Nanobody designs against translation initiation factor 1A

The target is translation initiation factor 1A, or the portion of it given here: MSSKKELEKEEQKKQEEIRRAKLPRKENLELFGVVLQLFGGDQIKVSCEDGIERMCRIPGKIKKRVWIRERDIVIVRLWDFQPIKADIIWRYTGVQAEHLKKKGFLNKLPL

The starting nanobody, numbered sequentially like the target, is: EVQLVESGGGLVQPGGSLRLSCAASGRTSGIPVVGWFRQAPGKGRELVASIRIVYGTTYYPDSVEGRFTISRDNAKRMVYLQMNSLRAEDTAVYYCAALVLDEDLRRKDYWGQGTQVTVSS

Computed backbone of the complex, before any changes:
């Protein structure tokens, strides 16, 4: 069984991770999304909170840091004046996604 | 509600330069992106430059890259398009546009009235 100290350390890590969770900002054309399907060539279909499914790109610096999987919760950034295109700019961890869901931030997504 | 007014259009010789201005008024705080479009007779509107207001990140299509520069002056609520090395095919009405997401995350586009640019010998 885990010690009380190990459980407290684990809880502190979860709270730190939750504190680091960014939110999408409308002034940057950012939205929540859920990954529906991965295609080759860095193309990922995402269901966005505005009700639109978009074929999104993964910018190079995101591609190097994280692996995107189906049902991951992401932030997408819409392209300038091209309403059906977006880039994935953030992927939430499971802890962060669970927290966002509990707080009602993901209510417009088809989860 | 956002109002946009373009100015600075006119007649210029090939190889010349022109600077367009877009004045924004109304509820301008929080506008994510402003862009310049052009429309030649019988053609659809074409994006020629855009700028993200918060980050200053710019975009240009291949047809104008290296010749056009978009910039902003947030204190004056102005966006500019510097057009260099102008060609006859740049002749068009140029429009300033702002793209906004409303409270329901619906896209709203605001457009100016347009300013004519004519490149001719």
């Amino acid at each position: 069984m885990s010690s009380k100290k190990e459980l407290e350390k684990e809880e502190q890590k979860k709270q730190e991770e939750i504190r680091r969770a960014k939110l999408p900002r409308k002034e940057n054309l950012e939205l929540f999304g859920v990954v529906l399907q991965l295609f080759g060539g860095d193309q990922i279909k995402v269901s966005c909170e505005d009700g639109i499914e978009r074929m999104c790109r993964i910018p190079g610096k995101i591609k190097k840091r994280v692996w995107i999987r189906e049902r991951d919760i992401v932030i997408v950034r819409l392209w300038d004046f091209q309403p059906i295109k977006a880039d994935i700019i953030w992927r939430y961890t499971g802890v962060q996604a669970e927290h966002l869901k509990k707080k009602g931030f993901l209510n417009k997504l088809p989860l | 509600e956002v109002q946009l007014v373009e100015s600075g259009g006119g007649l210029v010789q090939p190889g010349g330069s022109l600077r367009l201005s877009c004045a924004a008024s109304g509820r301008t705080s929080g506008i994510p992106v402003v862009g310049w479009f052009r429309q030649a007779p019988g053609k659809g509107r074409e994006l020629v430059a855009s700028i993200r207001i918060v980050y200053g990140t710019t975009y240009y299509p291949d047809s104008v890259e290296g010749r056009f520069t978009i910039s902003r002056d947030n204190a004056k609520r102005m966006v500019y398009l510097q057009m260099n090395s102008l060609r006859a095919e740049d002749t068009a009405v140029y429009y300033c546009a702002a793209l906004v997401l409303d409270e329901d995350l619906r896209r709203k586009d605001y457009w100016g009235q347009g300013t004519q640019v004519t490149v001719s010998s």

All structures and binding effects described here are computed, and they would take experiments to confirm.

The starting nanobody is the initial working design, and with G35Y+R52Q its predicted affinity falls sharply. R52 in CDR2 normally forms a salt bridge with target D80 and hydrogen bonds to the backbone of target N28 and L78, while G35 in CDR1 lies at the edge of target F81. Glutamine cannot keep the salt bridge, and tyrosine may not fit where there was no side chain. The variant has no reliable binding pose, so both explanations are inferences.

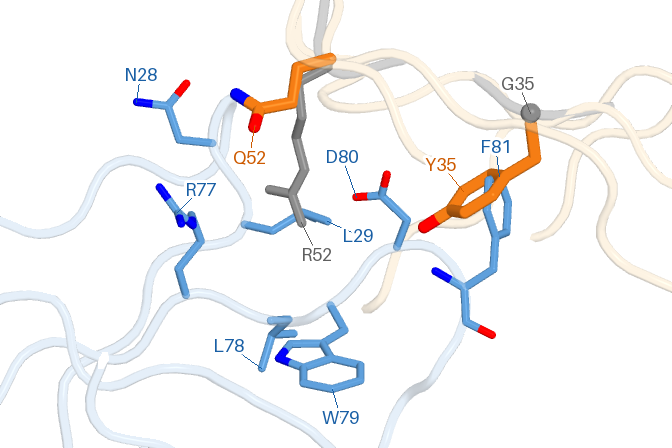
G35Y+R52Q is laid onto the earlier pose near target N28, L78, D80 and F81, with old side chains gray, new ones orange and target residues blue. In every panel, a dashed line is a polar contact in that particular model; the text counts only contacts that most of the models share.

I31V+L101M ranks lower than the starting design. I31 in CDR1 has no lasting contact with the target, whereas L101 in CDR3 rests against target L29. Flexible methionine may suit that hydrophobic contact less well than leucine, or the shorter valine may alter CDR1, but the new complex is too uncertain to say.

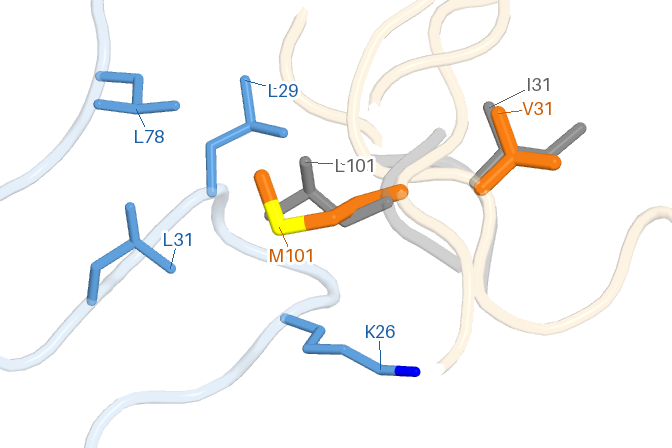
I31V+L101M is shown with target K26, L29, L31 and L78.

Predicted affinity rises with L105T+R106Q, both in CDR3. L105 lay against target K26, L31 and E49, and the smaller threonine keeps L31 and E49. R106 had no steady partner, but glutamine meets target D50 and hydrogen bonds to its backbone. Nearby, binder L101 reaches target L31, and the backbones of binder E103 and D104 gain hydrogen bonds to target K26 and K108, respectively. Although Y55 in CDR2 loses its hold on target N28, CDR3 appears better seated, and this becomes the working design.

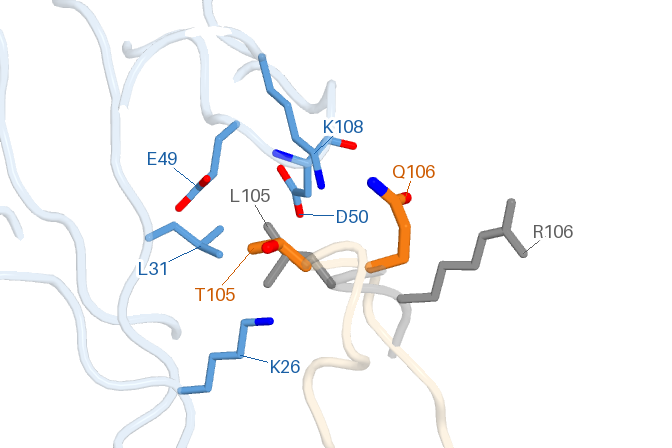
L105T+R106Q is shown with target K26, L31, E49, D50 and K108.

T105Y+Q106R is far inferior to that design by the score. It places a large ring where threonine meets target L31 and E49, and removes the glutamine that bonds to target D50. No dependable pose emerges. Since the starting design accommodates R106, crowding by tyrosine is a plausible contributor to the lost pose.

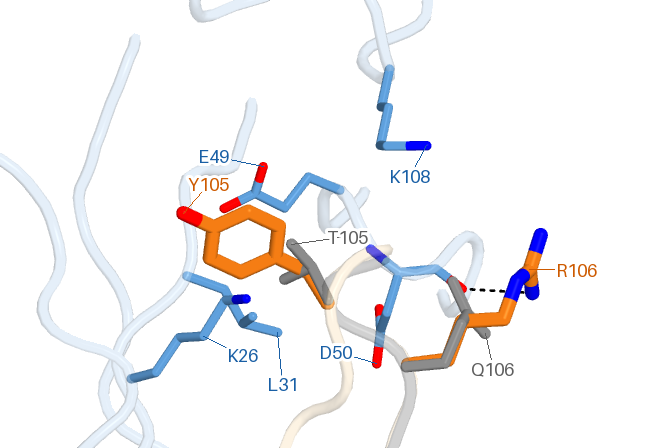
T105Y+Q106R is shown with target K26, L31, E49, D50 and K108.

S50N+D104E+R107K also ranks much lower. In the working design, S50 in CDR2 hydrogen bonds to target D80 beside F81, the D104 backbone bonds to target K108, and R107 leans on target P83. Each substitution preserves polarity or charge while changing size and shape. Asparagine could be too large for the serine's place, though the variant's position on the target is unresolved and any of the three could matter.

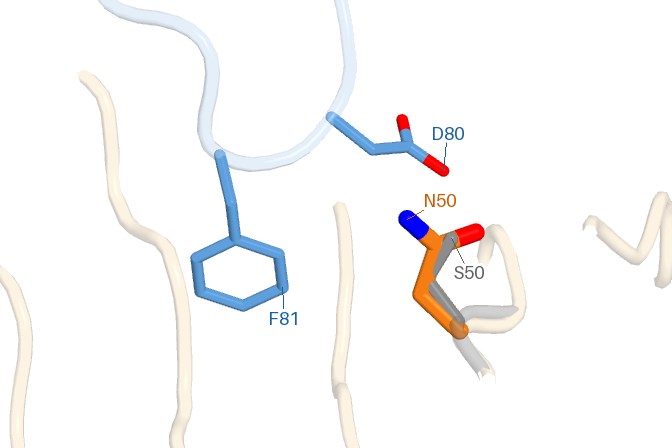
S50N is laid onto the earlier pose beside target D80 and F81.

With D102R+D104N, predicted affinity drops steeply and the model finds no convincing way to dock. These CDR3 aspartates use their backbones to bond to target K26 and K108, respectively. Such bonds need no particular side chain, but they do need the loop in the same shape. Removing negative charge and adding an arginine near these lysines may weaken the attraction or reshape the loop.

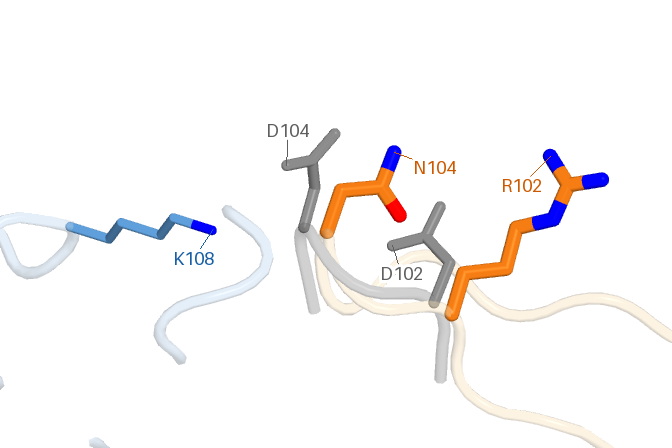
D102R+D104N is shown with target K108.

Y55G+D102E+E103R ranks far below the working design. Y55 by now only grazes target R25 and N28, while D102 and E103 both bond to target K26 through their backbones. The new contacts cannot be established. Arginine beside that lysine is a possible source of repulsion, and glycine could also loosen CDR2.

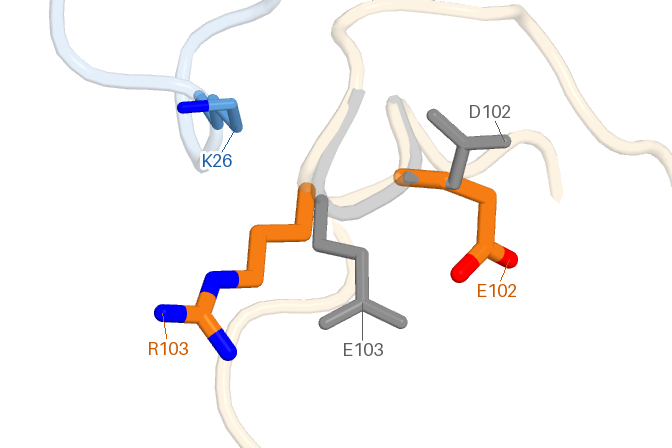
D102E+E103R is shown with target K26.

V33Y+A97R+D104Y brings a large fall in predicted affinity. V33 in CDR1 sits against target D80 and F81, A97 at the base of CDR3 also meets F81, and the D104 backbone bonds to target K108. All three replacements are much bulkier, and no trustworthy pose remains. A likely reading is that tyrosine and arginine fill the space the F81 ring needs.

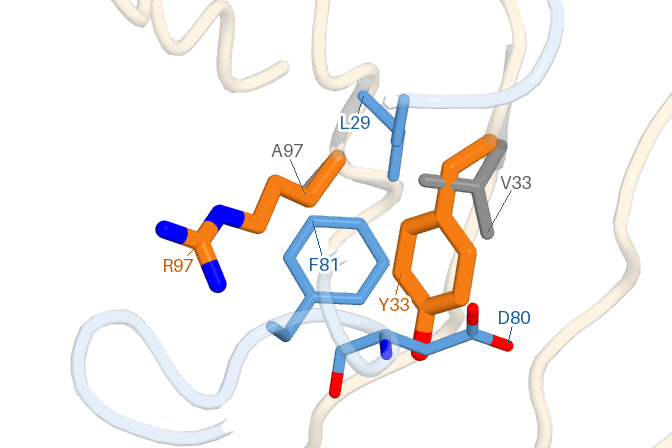
V33Y+A97R is laid onto the earlier pose near target L29, D80 and F81.

For P32V+L99I+T105L, the ranking is again much lower. P32 in CDR1 contacts target E27 and L29, L99 in CDR3 spans target L29 and F81, and T105 meets target L31 and E49. The replacements are all hydrophobic, yet the complex is poorly defined. Losing proline's rigidity or moving the branch point at 99 may spoil the fit, in addition to any cost of restoring leucine at 105.

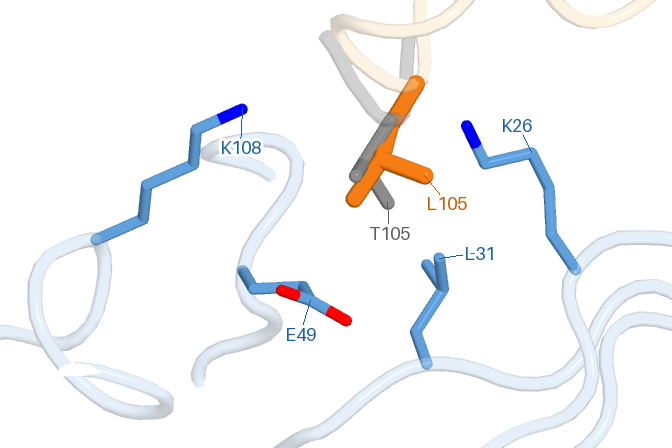
T105L is shown with target K26, L31, E49 and K108.

V34M+T105L is inferior by the score, though by a smaller margin. Methionine in CDR1 only brushes target F81, as valine did. L105 regains contact with target K26, binder L47 reaches target F81, and binder Y55 returns to target N28. However, binder L101 leaves target L31, and the D102 and E103 backbones lose their bonds to target K26. This suggests that leucine at 105 displaces the neighboring loop, although a role for V34M cannot be excluded.

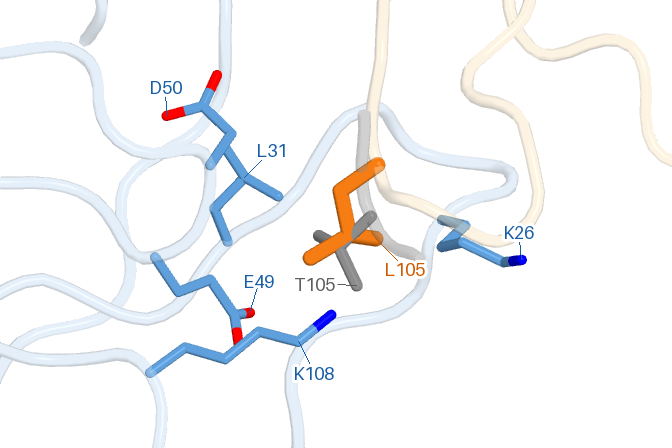
T105L is shown with target K26, L31, E49, D50 and K108.

Predicted affinity falls a long way with S50I+L99R. Isoleucine cannot make the hydrogen bond from S50 to target D80, and arginine brings a long, charged side chain to where L99 touches target L29 and F81. Crowding or buried charge could account for the result, but the variant yields no credible pose in which to check.

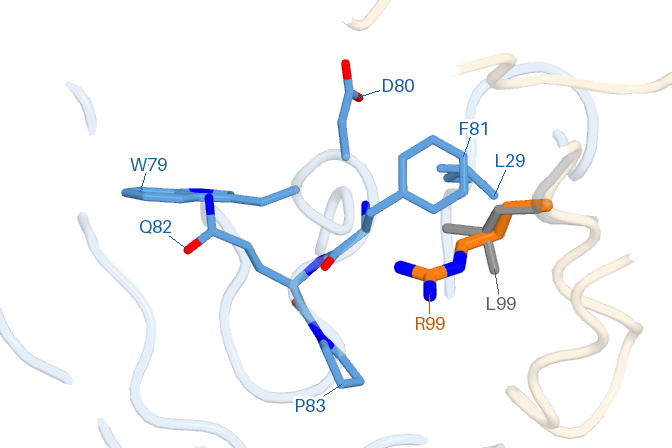
L99R is laid onto the earlier pose near target L29, W79, D80, F81 and P83.

T105N+R107M is superior to the working design by the score. Asparagine keeps threonine's contacts with target L31 and E49 and adds hydrogen bonds to target K26 and E49, as suits an amide that can both donate and accept. Methionine keeps arginine's contact with target P83 and also reaches target L78, a nonpolar pair that probably prefers an uncharged partner. Binder L99 loses target L29, and the E103 backbone loses its bond to target K26. Both substitutions are carried forward.

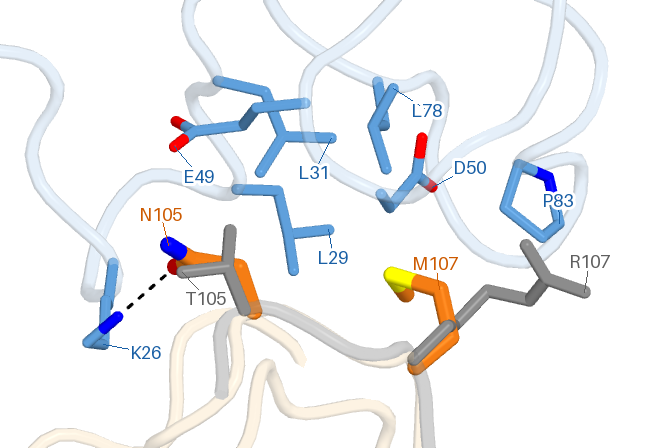
T105N+R107M is shown with target K26, L31, E49, L78 and P83.

N105T+M107F+D109I raises predicted affinity further and becomes the working design. Threonine gives up asparagine's hydrogen bonds and its contact with target L31, lying against target K26 and E49. Phenylalanine stays on target P83 and exchanges target L78 for I52. At 109, also in CDR3, isoleucine reaches target F81, where aspartate had no steady contact. Binder L99 recovers target L29, and the E103 backbone bonds to target K26 again. Better hydrophobic coverage may outweigh the lost hydrogen bonds, but the substitutions cannot be credited separately.

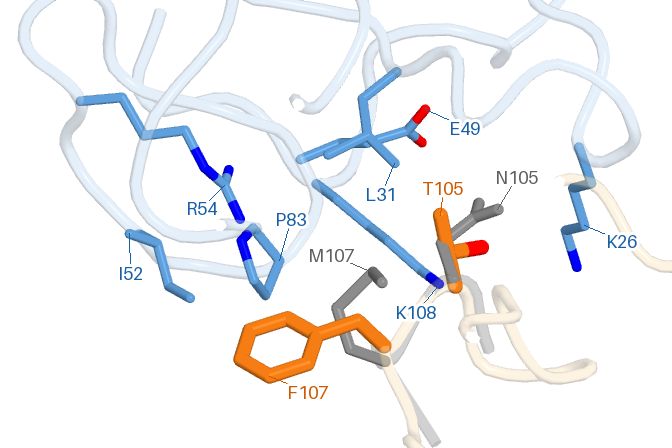
N105T+M107F is shown with target K26, L31, E49, I52 and P83.

L101I+F107K ranks far lower than this new working design. L101 fits among target K26, L29 and L31, and F107 covers target I52 and P83. Isoleucine changes the shape of the former contact, while lysine replaces an aromatic surface with a flexible, charged chain. The binding geometry becomes uncertain, but the result agrees with nonpolar residues being favored at 107.

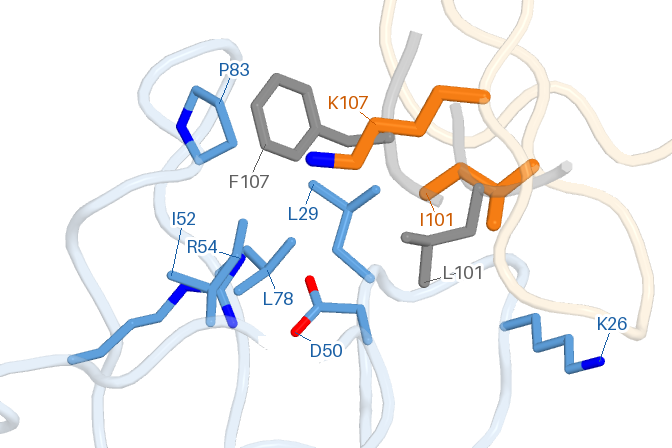
L101I+F107K is shown with target K26, L29, I52, L78 and P83.

S50G+L99Q leaves predicted affinity about level. Glycine gives up the serine's contacts with target D80 and F81. Glutamine keeps leucine's contacts with target L29 and F81, trades P83 for D80, and hydrogen bonds to the backbone of target W79 and F81. Binder Y59 now bonds to target D80 and binder I109 reaches target P83, but binder R52 loses target L29 and its bonds to the N28 and L78 backbone. Gains and losses seem to cancel, and the working design is unchanged.

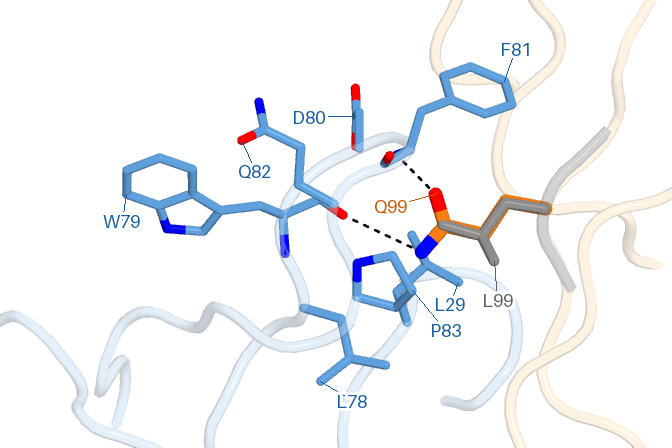
L99Q is shown with target L29, W79, D80, F81 and P83.

P32F+V33L is markedly inferior by the score. Proline lay along target E27, N28 and L29, whereas phenylalanine touches K26 and E27. Leucine keeps valine's contacts with target D80 and F81. Binder F107 gains target L78, but binder S50 and L99 both lose target F81, and binder R52 loses its bond to the target L78 backbone. The larger CDR1 side chains appear to push the center of the interface apart.

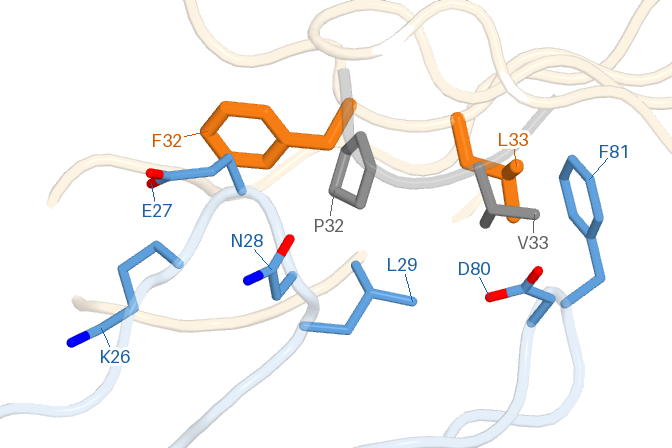
P32F+V33L is shown with target K26, E27, N28, L29, D80 and F81.

G35L+A97G lowers predicted affinity greatly. Both positions border target F81, with G35 just skimming it and A97 in direct contact. Leucine adds bulk on one side while glycine removes a methyl group on the other, and no well-defined complex results. As with G35Y, the new side chain at 35 may intrude on the ring's space, though neither substitution was tried alone.

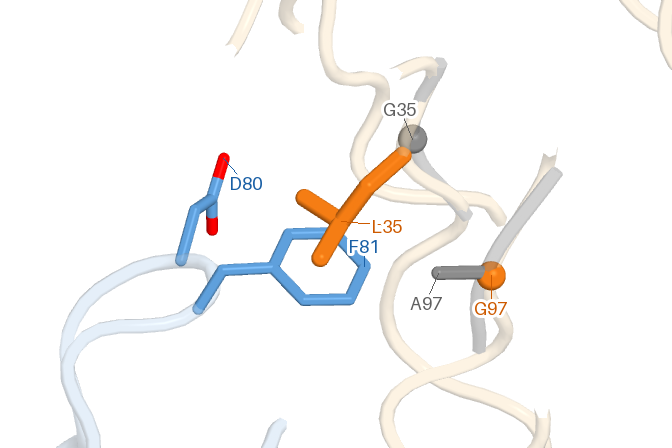
G35L+A97G is laid onto the earlier pose beside target D80 and F81.

The best design overall is the one produced by N105T+M107F+D109I, which differs from the start by L105T+R106Q+R107F+D109I, all in CDR3. It ranks far higher than the starting nanobody, and its interface is predicted with confidence.

Its sequence is: EVQLVESGGGLVQPGGSLRLSCAASGRTSGIPVVGWFRQAPGKGRELVASIRIVYGTTYYPDSVEGRFTISRDNAKRMVYLQMNSLRAEDTAVYYCAALVLDEDTQFKIYWGQGTQVTVSS

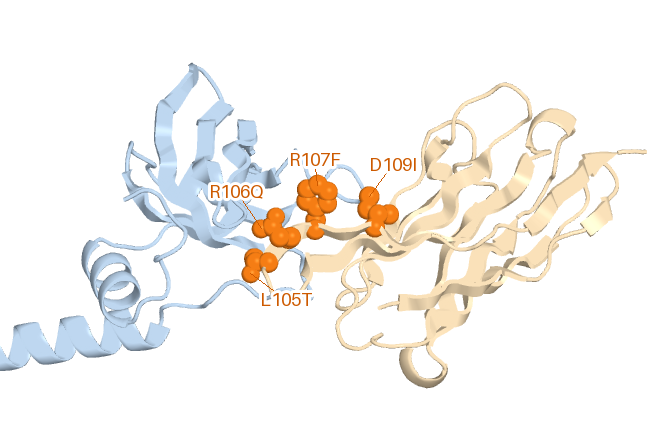
The whole final complex is shown with the target pale blue, the binder pale orange and the side chains that differ from the start as orange spheres.

The predictions favor a binder that fits closely around target F81, using V33, F37, S50, A97, L99 and I109 and leaving position 35 as glycine. Target D80 is served by the S50 hydrogen bond and the R52 salt bridge, while binder P32 and L101 cover target L29. Glutamine at 99 is tolerated alongside glycine at 50, with no predicted gain.

Further along CDR3, the predictions favor keeping the acidic residues at 102 to 104, whose backbones bond to target K26 and K108. They prefer a small polar residue, threonine or asparagine, at 105 beside target E49, glutamine at 106 for the target D50 backbone, and a hydrophobic side chain at 107 over target P83. What they suggest avoiding is extra bulk at 32, 33, 35, 50, 97 or 105, and positive charge at 99, 102, 103 or 107. Because every design changes several residues together, these preferences are inferred from combinations.